Interviewer: A tryptophan near the target's C-terminal end is the most distinctive feature of this site: large, flat and aromatic, with a glutamate right after it. The target is an archaeal RNA-binding protein, or perhaps one domain of it. Structures and binding effects alike are computer predictions here, not measurements.
Target sequence: MKREQLSKKNLKELTLWLESSSLVCTFSKKDKVERLDNKVLAVNGNIDYVIFGDKIYPSLKLVLKEGVDKFKKISVDAGAIRFVTKGADVMRPGVTKIDDGISKGDFIIIVDDRFLKPLACGISGYDSAGMRALDKGKVLKNIHFVGDDVWEGKY
Starting binder, a 68-residue minibinder: QDEDELEEALEAIEALIEEVEENGEFNKEEYKEAYRYIKKKYGGEAADEMALLLVIFFLLAEFELEQQ

The two are predicted to dock like this:
């Protein structure tokens, strides 16, 4: 396990990223923010963010604290559940509903299409219109799912 | 007909979900009966999808209870 406390410069950069992306920021200068194994950020011991590339995105536990309704979502059919909940990317044919207002690169919650419960989250490869126009192919990169190491806090 | 049987299976799943959301747990015997019923009527893949969904819902409900 590699644990690194972030510098004030890094925290400022991440704050600006979260603000520009309209994502909740749970930390300020007084908080202990640590990067664990280059995969997650812990804020005062809570895994609030997943690291992907050089950016951070809310964990599903943070999404639940904020309220799932505050986030952009796509719905997937029952056949996609076993793949998405093992970390598979979302393919267009499995998508049954697409929120309006999605932009390429947006953080998206993946929900089941019957009970609207969160399964996973990811990064959109398309805007809403582009995603609707596709017949096949990957539309969303899965970065974190319910029950994975991030969810379990295995860091 | 097949539509009536599917609706019946969906209703059983909804009842289990409501139980998890209300209590953070579900009746294991009702789960086993629903699983067997769905497996027999719709195949093992459908039953496994239900099982995965219920596990996910249990994890979600457990977390929400921890926040109280």
């Amino acid at each position: 396990m590699k644990r690194e406390q972030l510098s004030k410069k890094n925290l400022k950069e991440l704050t600006l990223w979260l603000e520009s992306s309209s994502l909740v920021c749970t930390f300020s200068k007084k908080d202990k923010v640590e990067r664990l194994d280059n995969k997650v950020l812990a804020v005062n011991g809570n895994i609030d963010y997943v690291i992907f590339g050089d950016k951070i995105y809310p964990s599903l536990k943070l999404v639940l604290k904020e309220g799932v309704d505050k986030f952009k979502k796509i719905s997937v059919d029952a056949g996609a559940i076993r793949f998405v909940t093992k970390g598979a990317d979302v393919m267009r044919p499995g998508v049954t509903k697409i929120d309006d207002g999605i932009s390429k690169g947006d953080f998206i919650i993946i929900v089941d299409d019957r009970f609207l419960k969160p399964l996973a989250c990811g990064i959109s490869g398309y805007d809403s219109a582009g995603m609707r126009a596709l017949d096949k192919g990957k539309v969303l990169k899965n970065i974190h799912f319910v029950g994975d190491d991030v969810w379990e806090g295995k860091y | 007909q097949d539509e009536d049987e599917l609706e019946e299976a969906l209703e059983a799943i909804e009842a289990l979900i409501e139980e998890v959301e209300e209590n953070g747990e579900f009746n294991k015997e009702e789960y086993k009966e629903a699983y067997r019923y769905i497996k027999k009527k719709y195949g093992g893949e459908a039953a496994d999808e239900m099982a995965l969904l219920l596990v996910i819902f249990f994890l979600l409900a457990e977390f929400e209870l921890e926040q109280q």
What does the binder place against that tryptophan and its surroundings?

Designer: Two of its helices do the work. In the third helix, binder Leu59, Leu60 and Phe63 touch the tryptophan, target Trp151. Phe63 also lies against target Lys61, Leu64 and Lys65. Further back along that helix, binder Glu49 pairs with target Arg82. The first helix runs past target Phe115, meeting it with Ile13, Glu14 and Ile17, while binder Glu21 forms a salt bridge with target Lys117. The starting design is the first current lead.

Interviewer: Take p.Glu14Asp in the first helix. The old glutamate rests on target Phe115. What verdict would you give this change for binding the target?

Designer: Neutral; binding is predicted to stay flat, so the current lead keeps Glu14. In the model, Asp14 still touches target Phe115 and adds a salt bridge with target Arg114. The acid is merely shorter, with the same charge, which may be why so little changes.

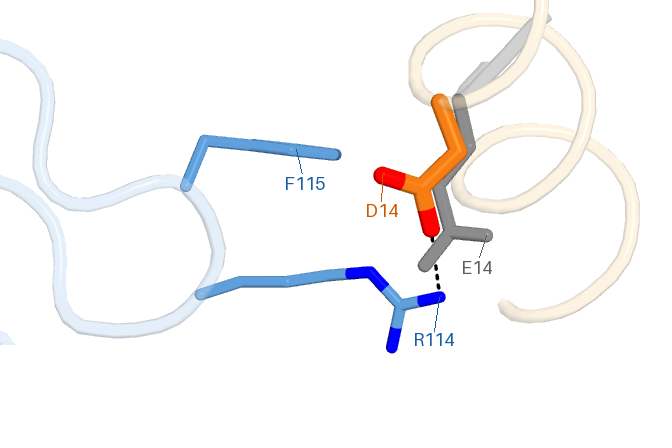
Close-up of p.Glu14Asp on the binder, with the old side chain in gray, the new one in orange, and target Arg114 and Phe115 in blue. Dashes in these pictures mark polar contacts in a single prediction; the text follows the consensus of the predictions, so the two can differ.

Interviewer: The next mutant pairs p.Ile56Phe with p.Phe63Lys, both in the third helix. Ile56 touches target Thr85, Leu119 and Val146; Phe63 covers target Lys61, Leu64, Lys65 and Trp151. Can you tell me whether binding gets worse or better?

Designer: Worse, most likely, and by a large margin in the predictions. The current lead is unchanged. The modelled placement is too uncertain to read new contacts from. One likely problem is that Lys63 swaps an aromatic ring for a positive charge near two target lysines, but the pair can't be separated.

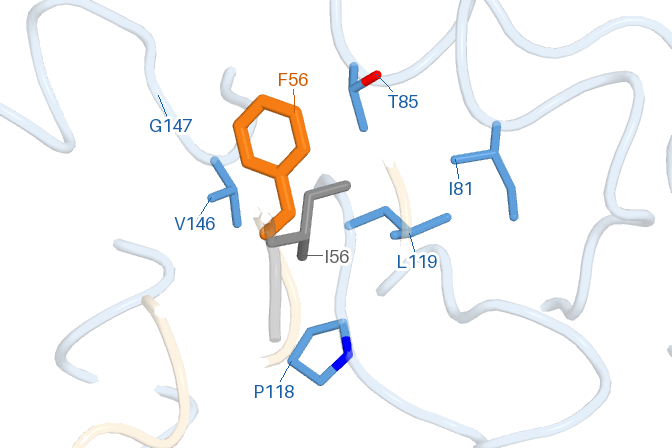
Close-up of p.Ile56Phe on the binder, near target Thr85, Leu119 and Val146.

Interviewer: Now p.Glu49Asn with p.Leu60Ile. Glu49 touches target Ala78 and forms a salt bridge with target Arg82; Leu60 touches target Leu64, Pro118 and Trp151. Predict the consequence for target engagement.

Designer: Probably stronger engagement, by a plain step in the predictions. Both changes are carried forward. Asn49 gives up the salt bridge, but its side chain hydrogen-bonds to the backbone of target Ala78 and Arg82, and it also touches Ile81. Ile60 keeps Leu64 and Pro118 but loses Trp151, while binder Leu10 now reaches target Phe115. The new hydrogen bonds may outweigh the lost charge pair, though nothing here isolates either change.

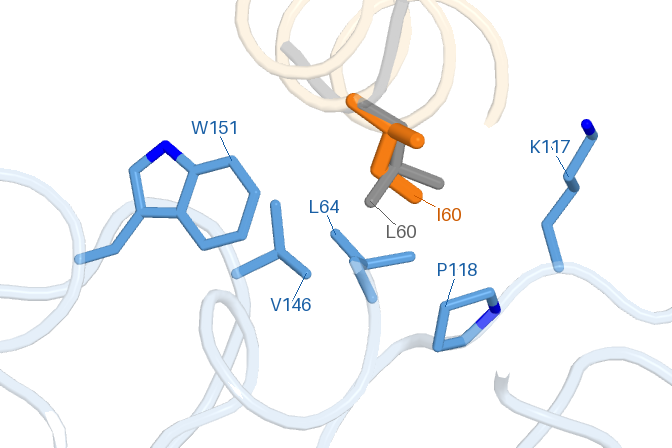
Close-up of p.Leu60Ile on the binder, near target Leu64, Pro118 and Trp151.

Interviewer: The following mutant carries p.Glu14Arg and p.Leu59Lys. Glu14 sits on target Phe115, and Leu59 on target Val146 and Trp151. I would like to ask whether this is bad news for the binding of the binder.

Designer: No, it's good news: binding is predicted to improve plainly, and both changes join the current lead. Arg14 still touches target Phe115. Lys59 keeps Val146 and Trp151, adds Gly147, and forms a salt bridge with target Glu152. That pairing of opposite charges is a plausible source of the gain, but Arg14 arrives with it and may share the credit. Nearby, binder Leu52 picks up target Ile81, while Glu45 loses Arg82 and Asn49 loses its packing against Ala78 and Ile81.

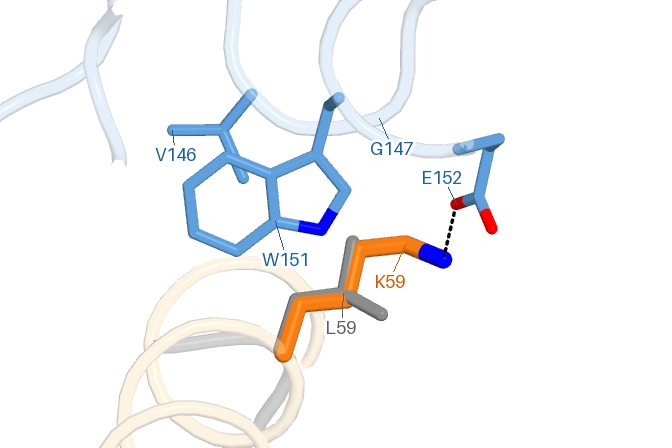
Close-up of p.Leu59Lys on the binder, beside target Val146, Gly147, Trp151 and Glu152.

Interviewer: One change alone: p.Leu52Ala, in the third helix. Leu52 touches target Ile81 and Arg82. What verdict would you give it?

Designer: Favourable; binding is predicted to go up plainly, and Ala52 enters the current lead. The smaller residue keeps Arg82 but lets go of Ile81. Its neighbours gain: binder Glu45 touches target Arg82 again, and Asn49 meets Gly79 and hydrogen-bonds once more to the backbone of Arg82. Removing bulk probably gives those polar neighbours room.

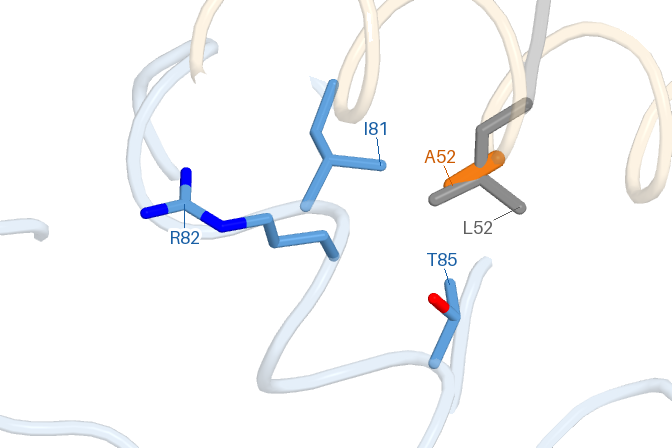
Close-up of p.Leu52Ala on the binder, near target Ile81, Arg82 and Thr85.

Interviewer: Consider p.Gly44Glu, at the start of the third helix, where the glycine has no steady contact with the target. Does binding to the target get worse or better?

Designer: Most likely neither; the predictions show no real difference, and the current lead keeps Gly44. Glu44 makes no steady contact either. A position this far from the target probably has little direct say in binding.

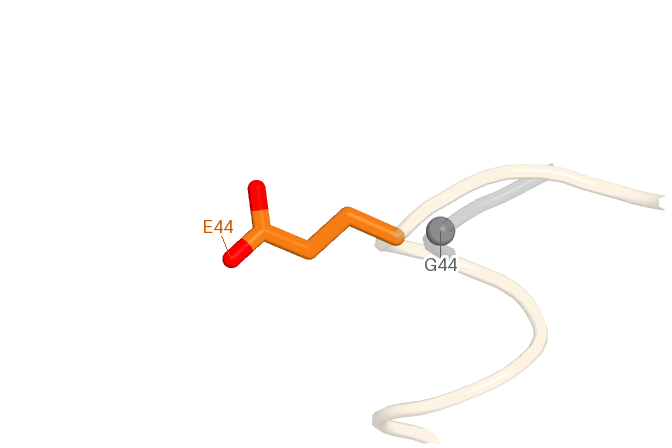
Close-up of p.Gly44Glu on the binder, with no target residue close enough to be drawn.

Interviewer: Next come p.Glu21Arg and p.Phe63Leu together. Glu21 holds its salt bridge with target Lys117, and Phe63 covers target Lys61, Leu64, Lys65 and Trp151. Predict the consequence for engagement.

Designer: Probably weaker engagement, plainly so in the predictions, so neither change is kept. Arg21 now sets a positive charge close to target Lys117. Leu63 holds on to Lys61 and Trp151 but loses Leu64 and Lys65, and binder Ile60 loses Leu64 too. Repulsion at Lys117 is one likely cost; the smaller, non-aromatic Leu63 could be another.

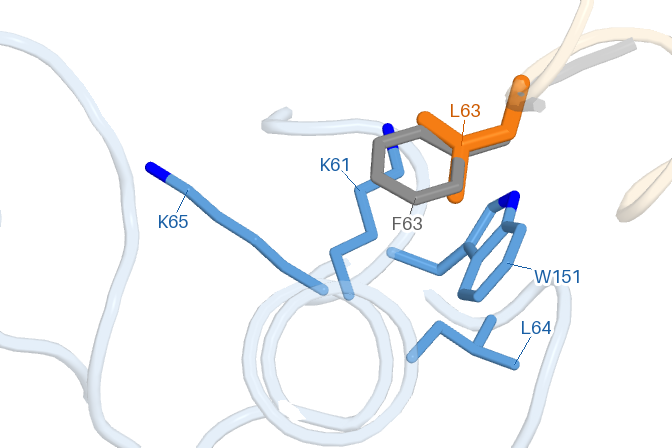
Close-up of p.Phe63Leu on the binder, near target Lys61, Leu64, Lys65 and Trp151.

Interviewer: This mutant combines p.Arg14Tyr and p.Ile60Val. In the current lead Arg14 has no steady target contact, and Ile60 touches target Leu64 and Pro118. Is it bad news for binding?

Designer: Yes, it's bad news: a large predicted loss, and the current lead stands. Yet Tyr14 gains contact with target Arg114 and Phe115. Val60 keeps Leu64 and exchanges Pro118 for Val146, and binder Leu10 touches target Ala78. These contacts don't explain so large a drop, and the two changes can't be told apart.

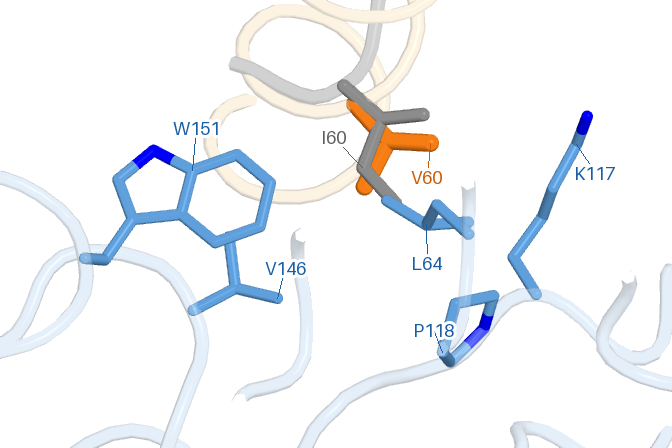
Close-up of p.Ile60Val on the binder, near target Leu64, Pro118 and Val146.

Interviewer: Three changes at once: p.Leu53Asp, p.Lys59Val and p.Ile60Val. Leu53 touches target Ile81, Asp112 and Phe115. Lys59 touches Val146, Gly147 and Trp151 and pairs with Glu152. Ile60 touches Leu64 and Pro118. Your verdict?

Designer: Unfavourable; binding is predicted to go down sharply, and none of the three is kept. The model gives no trustworthy placement, so the new contacts stay unknown. Asp53 would bring a negative charge towards target Asp112 and the greasy Ile81 and Phe115, a likely source of trouble. How the damage divides among the three is open.

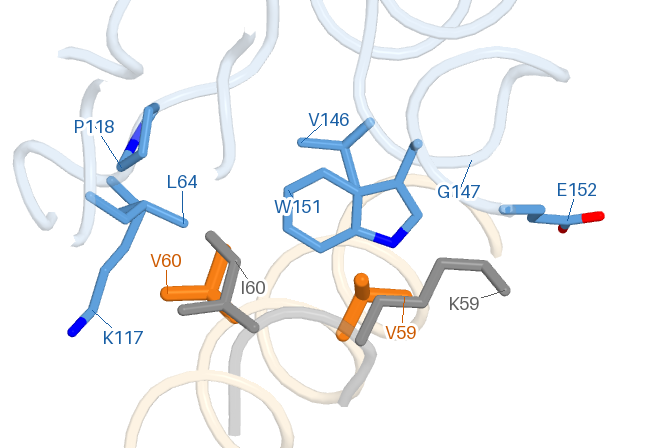
Close-up of p.Lys59Val and p.Ile60Val on the binder, near target Leu64, Pro118, Val146, Trp151 and Glu152.

Interviewer: Now p.Phe63Tyr by itself. The phenylalanine covers target Lys61, Leu64, Lys65 and Trp151. Can you tell me whether binding gets worse or better?

Designer: Most likely neither, by the predictions, so Phe63 remains in the current lead. Tyr63 still touches Lys61, Leu64 and Trp151, loses Lys65, and its side chain hydrogen-bonds to the backbone of target Lys61. Both residues offer an aromatic ring, which is probably what matters most here.

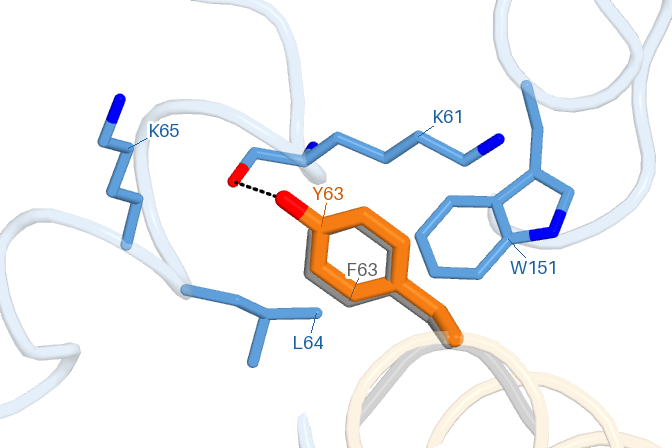
Close-up of p.Phe63Tyr on the binder, against target Lys61, Leu64, Lys65 and Trp151.

Interviewer: Another single change, p.Leu53Tyr. Leu53 sits against target Ile81, Asp112 and Phe115. Predict the consequence for target engagement.

Designer: Probably weaker engagement, a plain loss in the predictions, and Leu53 stays. Tyr53 touches the same three target residues, so the contacts alone don't account for the result. The larger side chain may simply fit less comfortably.

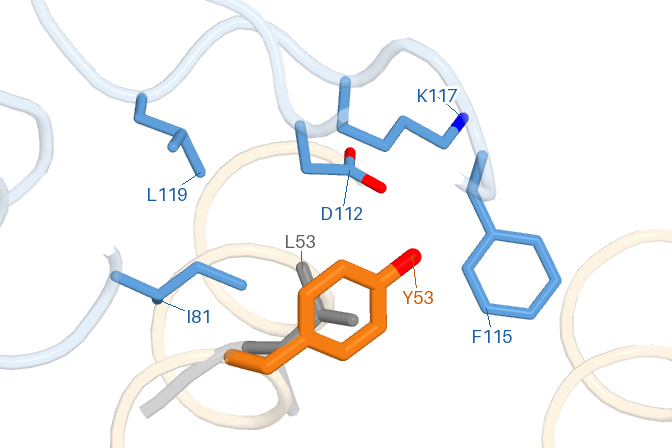
Close-up of p.Leu53Tyr on the binder, near target Ile81, Asp112 and Phe115.

Interviewer: The next mutant has p.Asp48Trp and p.Ile60Phe. Asp48 only grazes target Arg82, while Ile60 touches target Leu64 and Pro118. Is this bad news for the binder?

Designer: Yes, it's bad news, with a large predicted loss; both changes are dropped. Trp48 now touches target Arg82 and Lys86, and Phe60 reaches Leu64, Lys117, Pro118, Val146 and Trp151. Binder Glu7 also forms a salt bridge with target Arg114. Against that, Glu21 loses its salt bridge with Lys117, Leu53 loses Asp112 and Lys59 loses Gly147. Perhaps the added bulk disturbs contacts that were already working, whichever residue is more to blame.

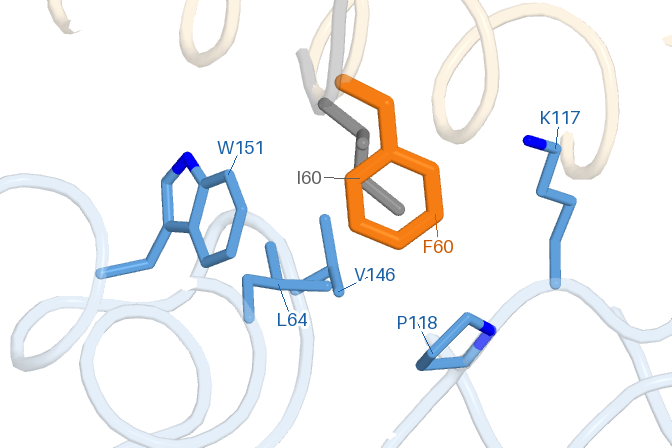
Close-up of p.Ile60Phe on the binder, near target Leu64, Lys117, Pro118, Val146 and Trp151.

Interviewer: Take p.Phe57Ala alone. Phe57, in the third helix, lies on target Phe115 and Lys117. What verdict would you give?

Designer: Favourable; binding is predicted to go up plainly, and Ala57 joins the current lead. Ala57 itself has no steady target contact. Instead, binder Arg14 touches target Phe115 again and Leu53 reaches Lys117. Taking away a large ring probably lets neighbouring side chains use the space.

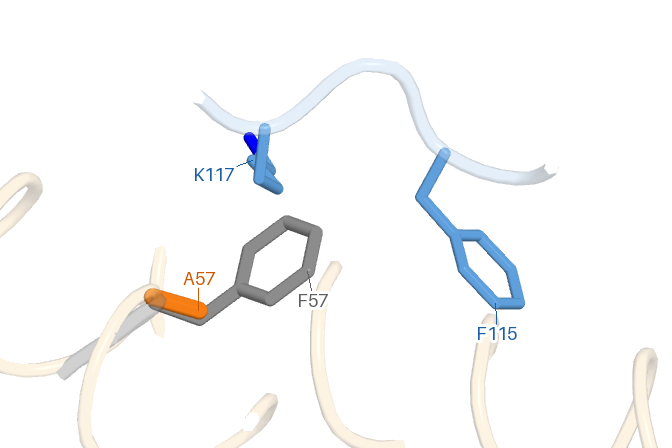
Close-up of p.Phe57Ala on the binder, near target Phe115 and Lys117.

Interviewer: p.Glu21Asp comes together with p.Phe63Tyr. Glu21 pairs with target Lys117, and Phe63 covers target Lys61, Leu64, Lys65 and Trp151. Worse or better?

Designer: Most likely neither; the predictions call it level, and the current lead is unchanged. Asp21 retains the salt bridge with Lys117. Tyr63 keeps all the contacts of the phenylalanine, and its side chain hydrogen-bonds to the backbone of target Lys61. The pair preserves both the acid and the aromatic ring, a sensible reason for the flat result.

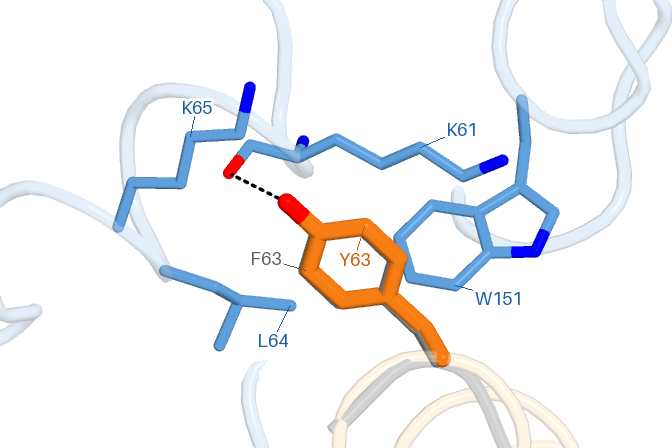
Close-up of p.Phe63Tyr on the binder, from the mutant that also has p.Glu21Asp, near target Lys61, Leu64, Lys65 and Trp151.

Interviewer: Now p.Glu45Asn with p.Leu53Thr. Glu45 touches target Arg82 and forms a salt bridge with it; Leu53 touches target Ile81, Asp112, Phe115 and Lys117. Predict the consequence.

Designer: Probably much weaker engagement, so both changes are set aside. Asn45 still touches Arg82 and hydrogen-bonds to it, but the salt bridge is gone. Thr53 keeps only Phe115, and binder Ala52 loses Arg82. The smaller, more polar Thr53 is a likely weak point, though Asn45 may contribute as well.

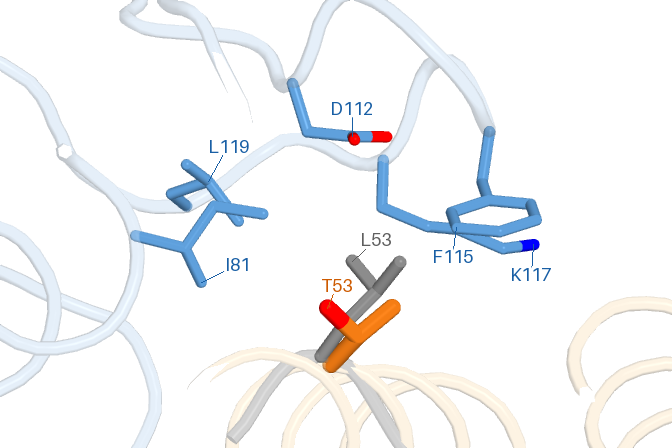
Close-up of p.Leu53Thr on the binder, near target Ile81, Asp112, Phe115 and Lys117.

Interviewer: This mutant has p.Asp48Gln and p.Asn49Trp. Asp48 grazes target Arg82. Asn49 hydrogen-bonds to the backbone of target Ala78 and Arg82 and touches Ala78, Gly79, Ile81 and Arg82. Is it bad news for binding?

Designer: Yes, it's bad news, a plain loss in the predictions, and the current lead keeps Asp48 and Asn49. Gln48 grazes Arg82 much as the aspartate did. Trp49 touches Ala78 and Ile81 but loses Gly79, Arg82 and both backbone hydrogen bonds. Losing that polar match is the likelier cause, although Gln48 isn't tested separately.

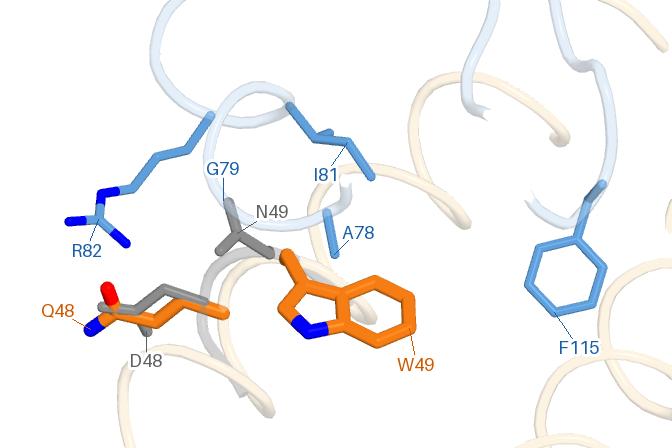
Close-up of p.Asp48Gln and p.Asn49Trp on the binder, near target Ala78, Gly79, Ile81 and Arg82.

Interviewer: Next, p.Ile17Met with p.Ile56Ala. Ile17 touches target Phe115, and Ile56 touches target Thr85, Leu119 and Val146. Your verdict?

Designer: Neutral; binding is predicted to be flat, and neither change is adopted. Met17 touches Phe115 and adds Lys117, while Ala56 keeps only Val146. A small gain on one side may offset a small loss on the other, but the pair doesn't show that directly.

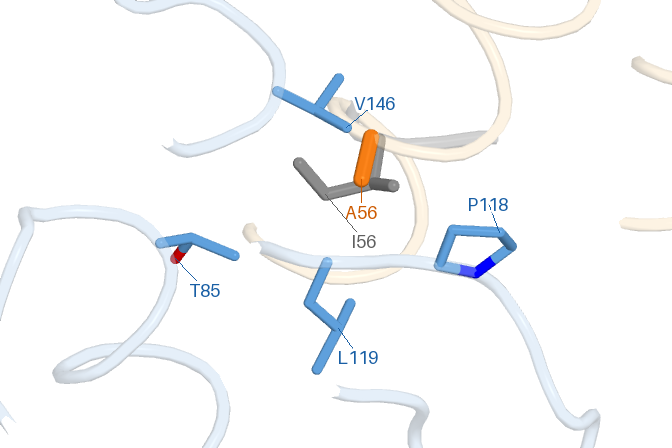
Close-up of p.Ile56Ala on the binder, from the mutant that also has p.Ile17Met, near target Thr85, Leu119 and Val146.

Interviewer: Then p.Arg14Phe and p.Phe63Val. Arg14 rests on target Phe115; Phe63 covers target Lys61, Leu64, Lys65 and Trp151. Does binding get worse or better?

Designer: Worse, most likely, and the predicted drop is large; the current lead holds. Phe14 still touches Phe115. Val63 retains Lys61 and Trp151 but loses Leu64 and Lys65. Binder Gln67 partly compensates, touching Lys65 and hydrogen-bonding through its side chain to the backbone of Lys61. The loss of the ring at 63 is a reasonable suspect, but Phe14 can't be cleared.

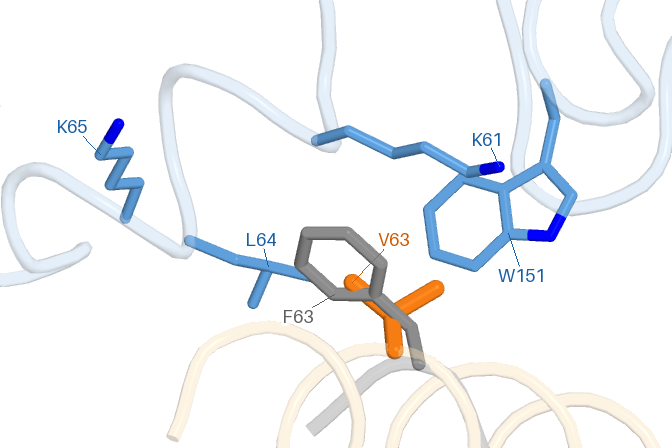
Close-up of p.Phe63Val on the binder, near target Lys61, Leu64, Lys65 and Trp151.

Interviewer: Consider p.Glu11Asp, p.Glu22Arg and p.Ile56Ala together. Glu11 and Glu22 have no steady target contact; Ile56 touches target Thr85, Leu119 and Val146. Predict the consequence for engagement.

Designer: Probably stronger engagement, a plain gain in the predictions, and all three changes enter the current lead. Asp11 and Arg22 still have no steady target contact. Ala56 keeps Val146 alone, while binder Ala52 gains target Ile81. The contacts explain little of the gain, and no single change can claim it.

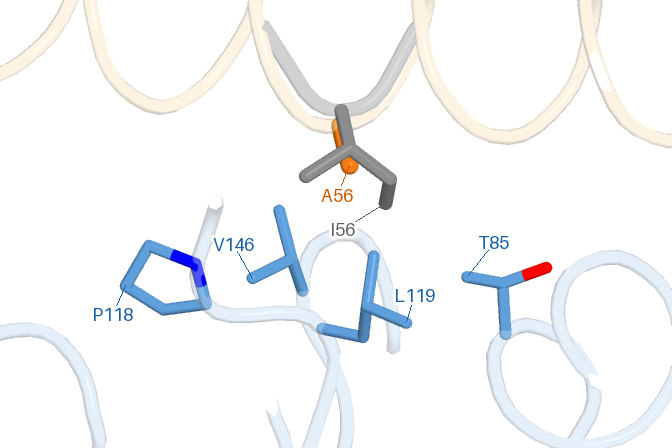
Close-up of p.Ile56Ala on the binder, from the mutant that also has p.Glu11Asp and p.Glu22Arg, near target Thr85, Leu119 and Val146.

Interviewer: Which design comes out on top overall, and how does it compare with the start?

Designer: That latest mutant is the overall best, and it is predicted to bind far better than the starting design. It carries Asp11, Arg14, Arg22, Asn49, Ala52, Ala56, Ala57, Lys59 and Ile60.
Final binder sequence: QDEDELEEALDAIRALIEEVERNGEFNKEEYKEAYRYIKKKYGGEAADNMAALLVAAFKIAEFELEQQ

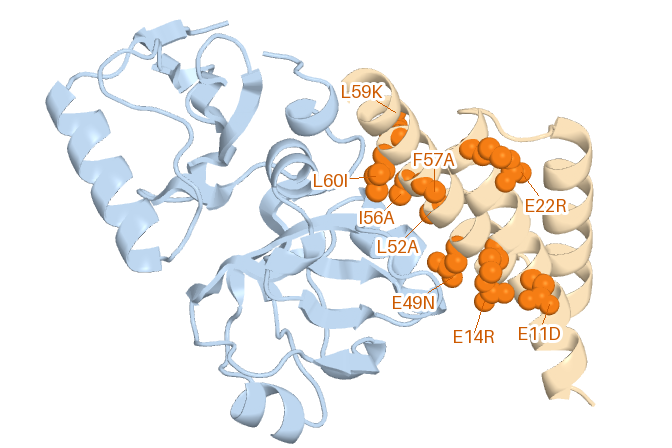
The whole final complex, with the target in pale blue, the binder in pale orange, and the side chains that differ from the start as orange spheres.

Interviewer: What, then, does this target want from a binder?

Designer: The predictions favor an aromatic residue at binder position 63, over target Lys61, Leu64, Lys65 and Trp151. Phenylalanine and tyrosine come out level; leucine, valine and lysine all appear in losing mutants, though always with a partner change. Next to it, they favor lysine at 59, facing target Glu152, and isoleucine at 60. Valine and phenylalanine at 60 occur only in mutants with large losses, again never alone.

In the middle of the third helix, position 53 favors leucine against target Ile81 and Phe115. Tyrosine is worse there on its own, and threonine and aspartate feature in much weaker combinations. Small residues suit the neighbours: alanine helps by itself at 52 and at 57. At 56 the evidence for alanine is softer, flat in one combination and better in another.

Around target Arg82, the favored pattern is polar: asparagine at 49 for the backbone of Ala78 and Arg82, and glutamate at 45 for the charge on Arg82. On the first helix, keep an acid at 21 for target Lys117, and greasy residues at 10, 13 and 17 near target Phe115. Arginine at 14 comes in with a winning pair, while tyrosine and phenylalanine there accompany large losses.

What to avoid, as far as the predictions go, is bulk for its own sake, a positive charge facing Lys117, and judging a change by how much it touches. Several mutants gain contacts and are still expected to bind worse.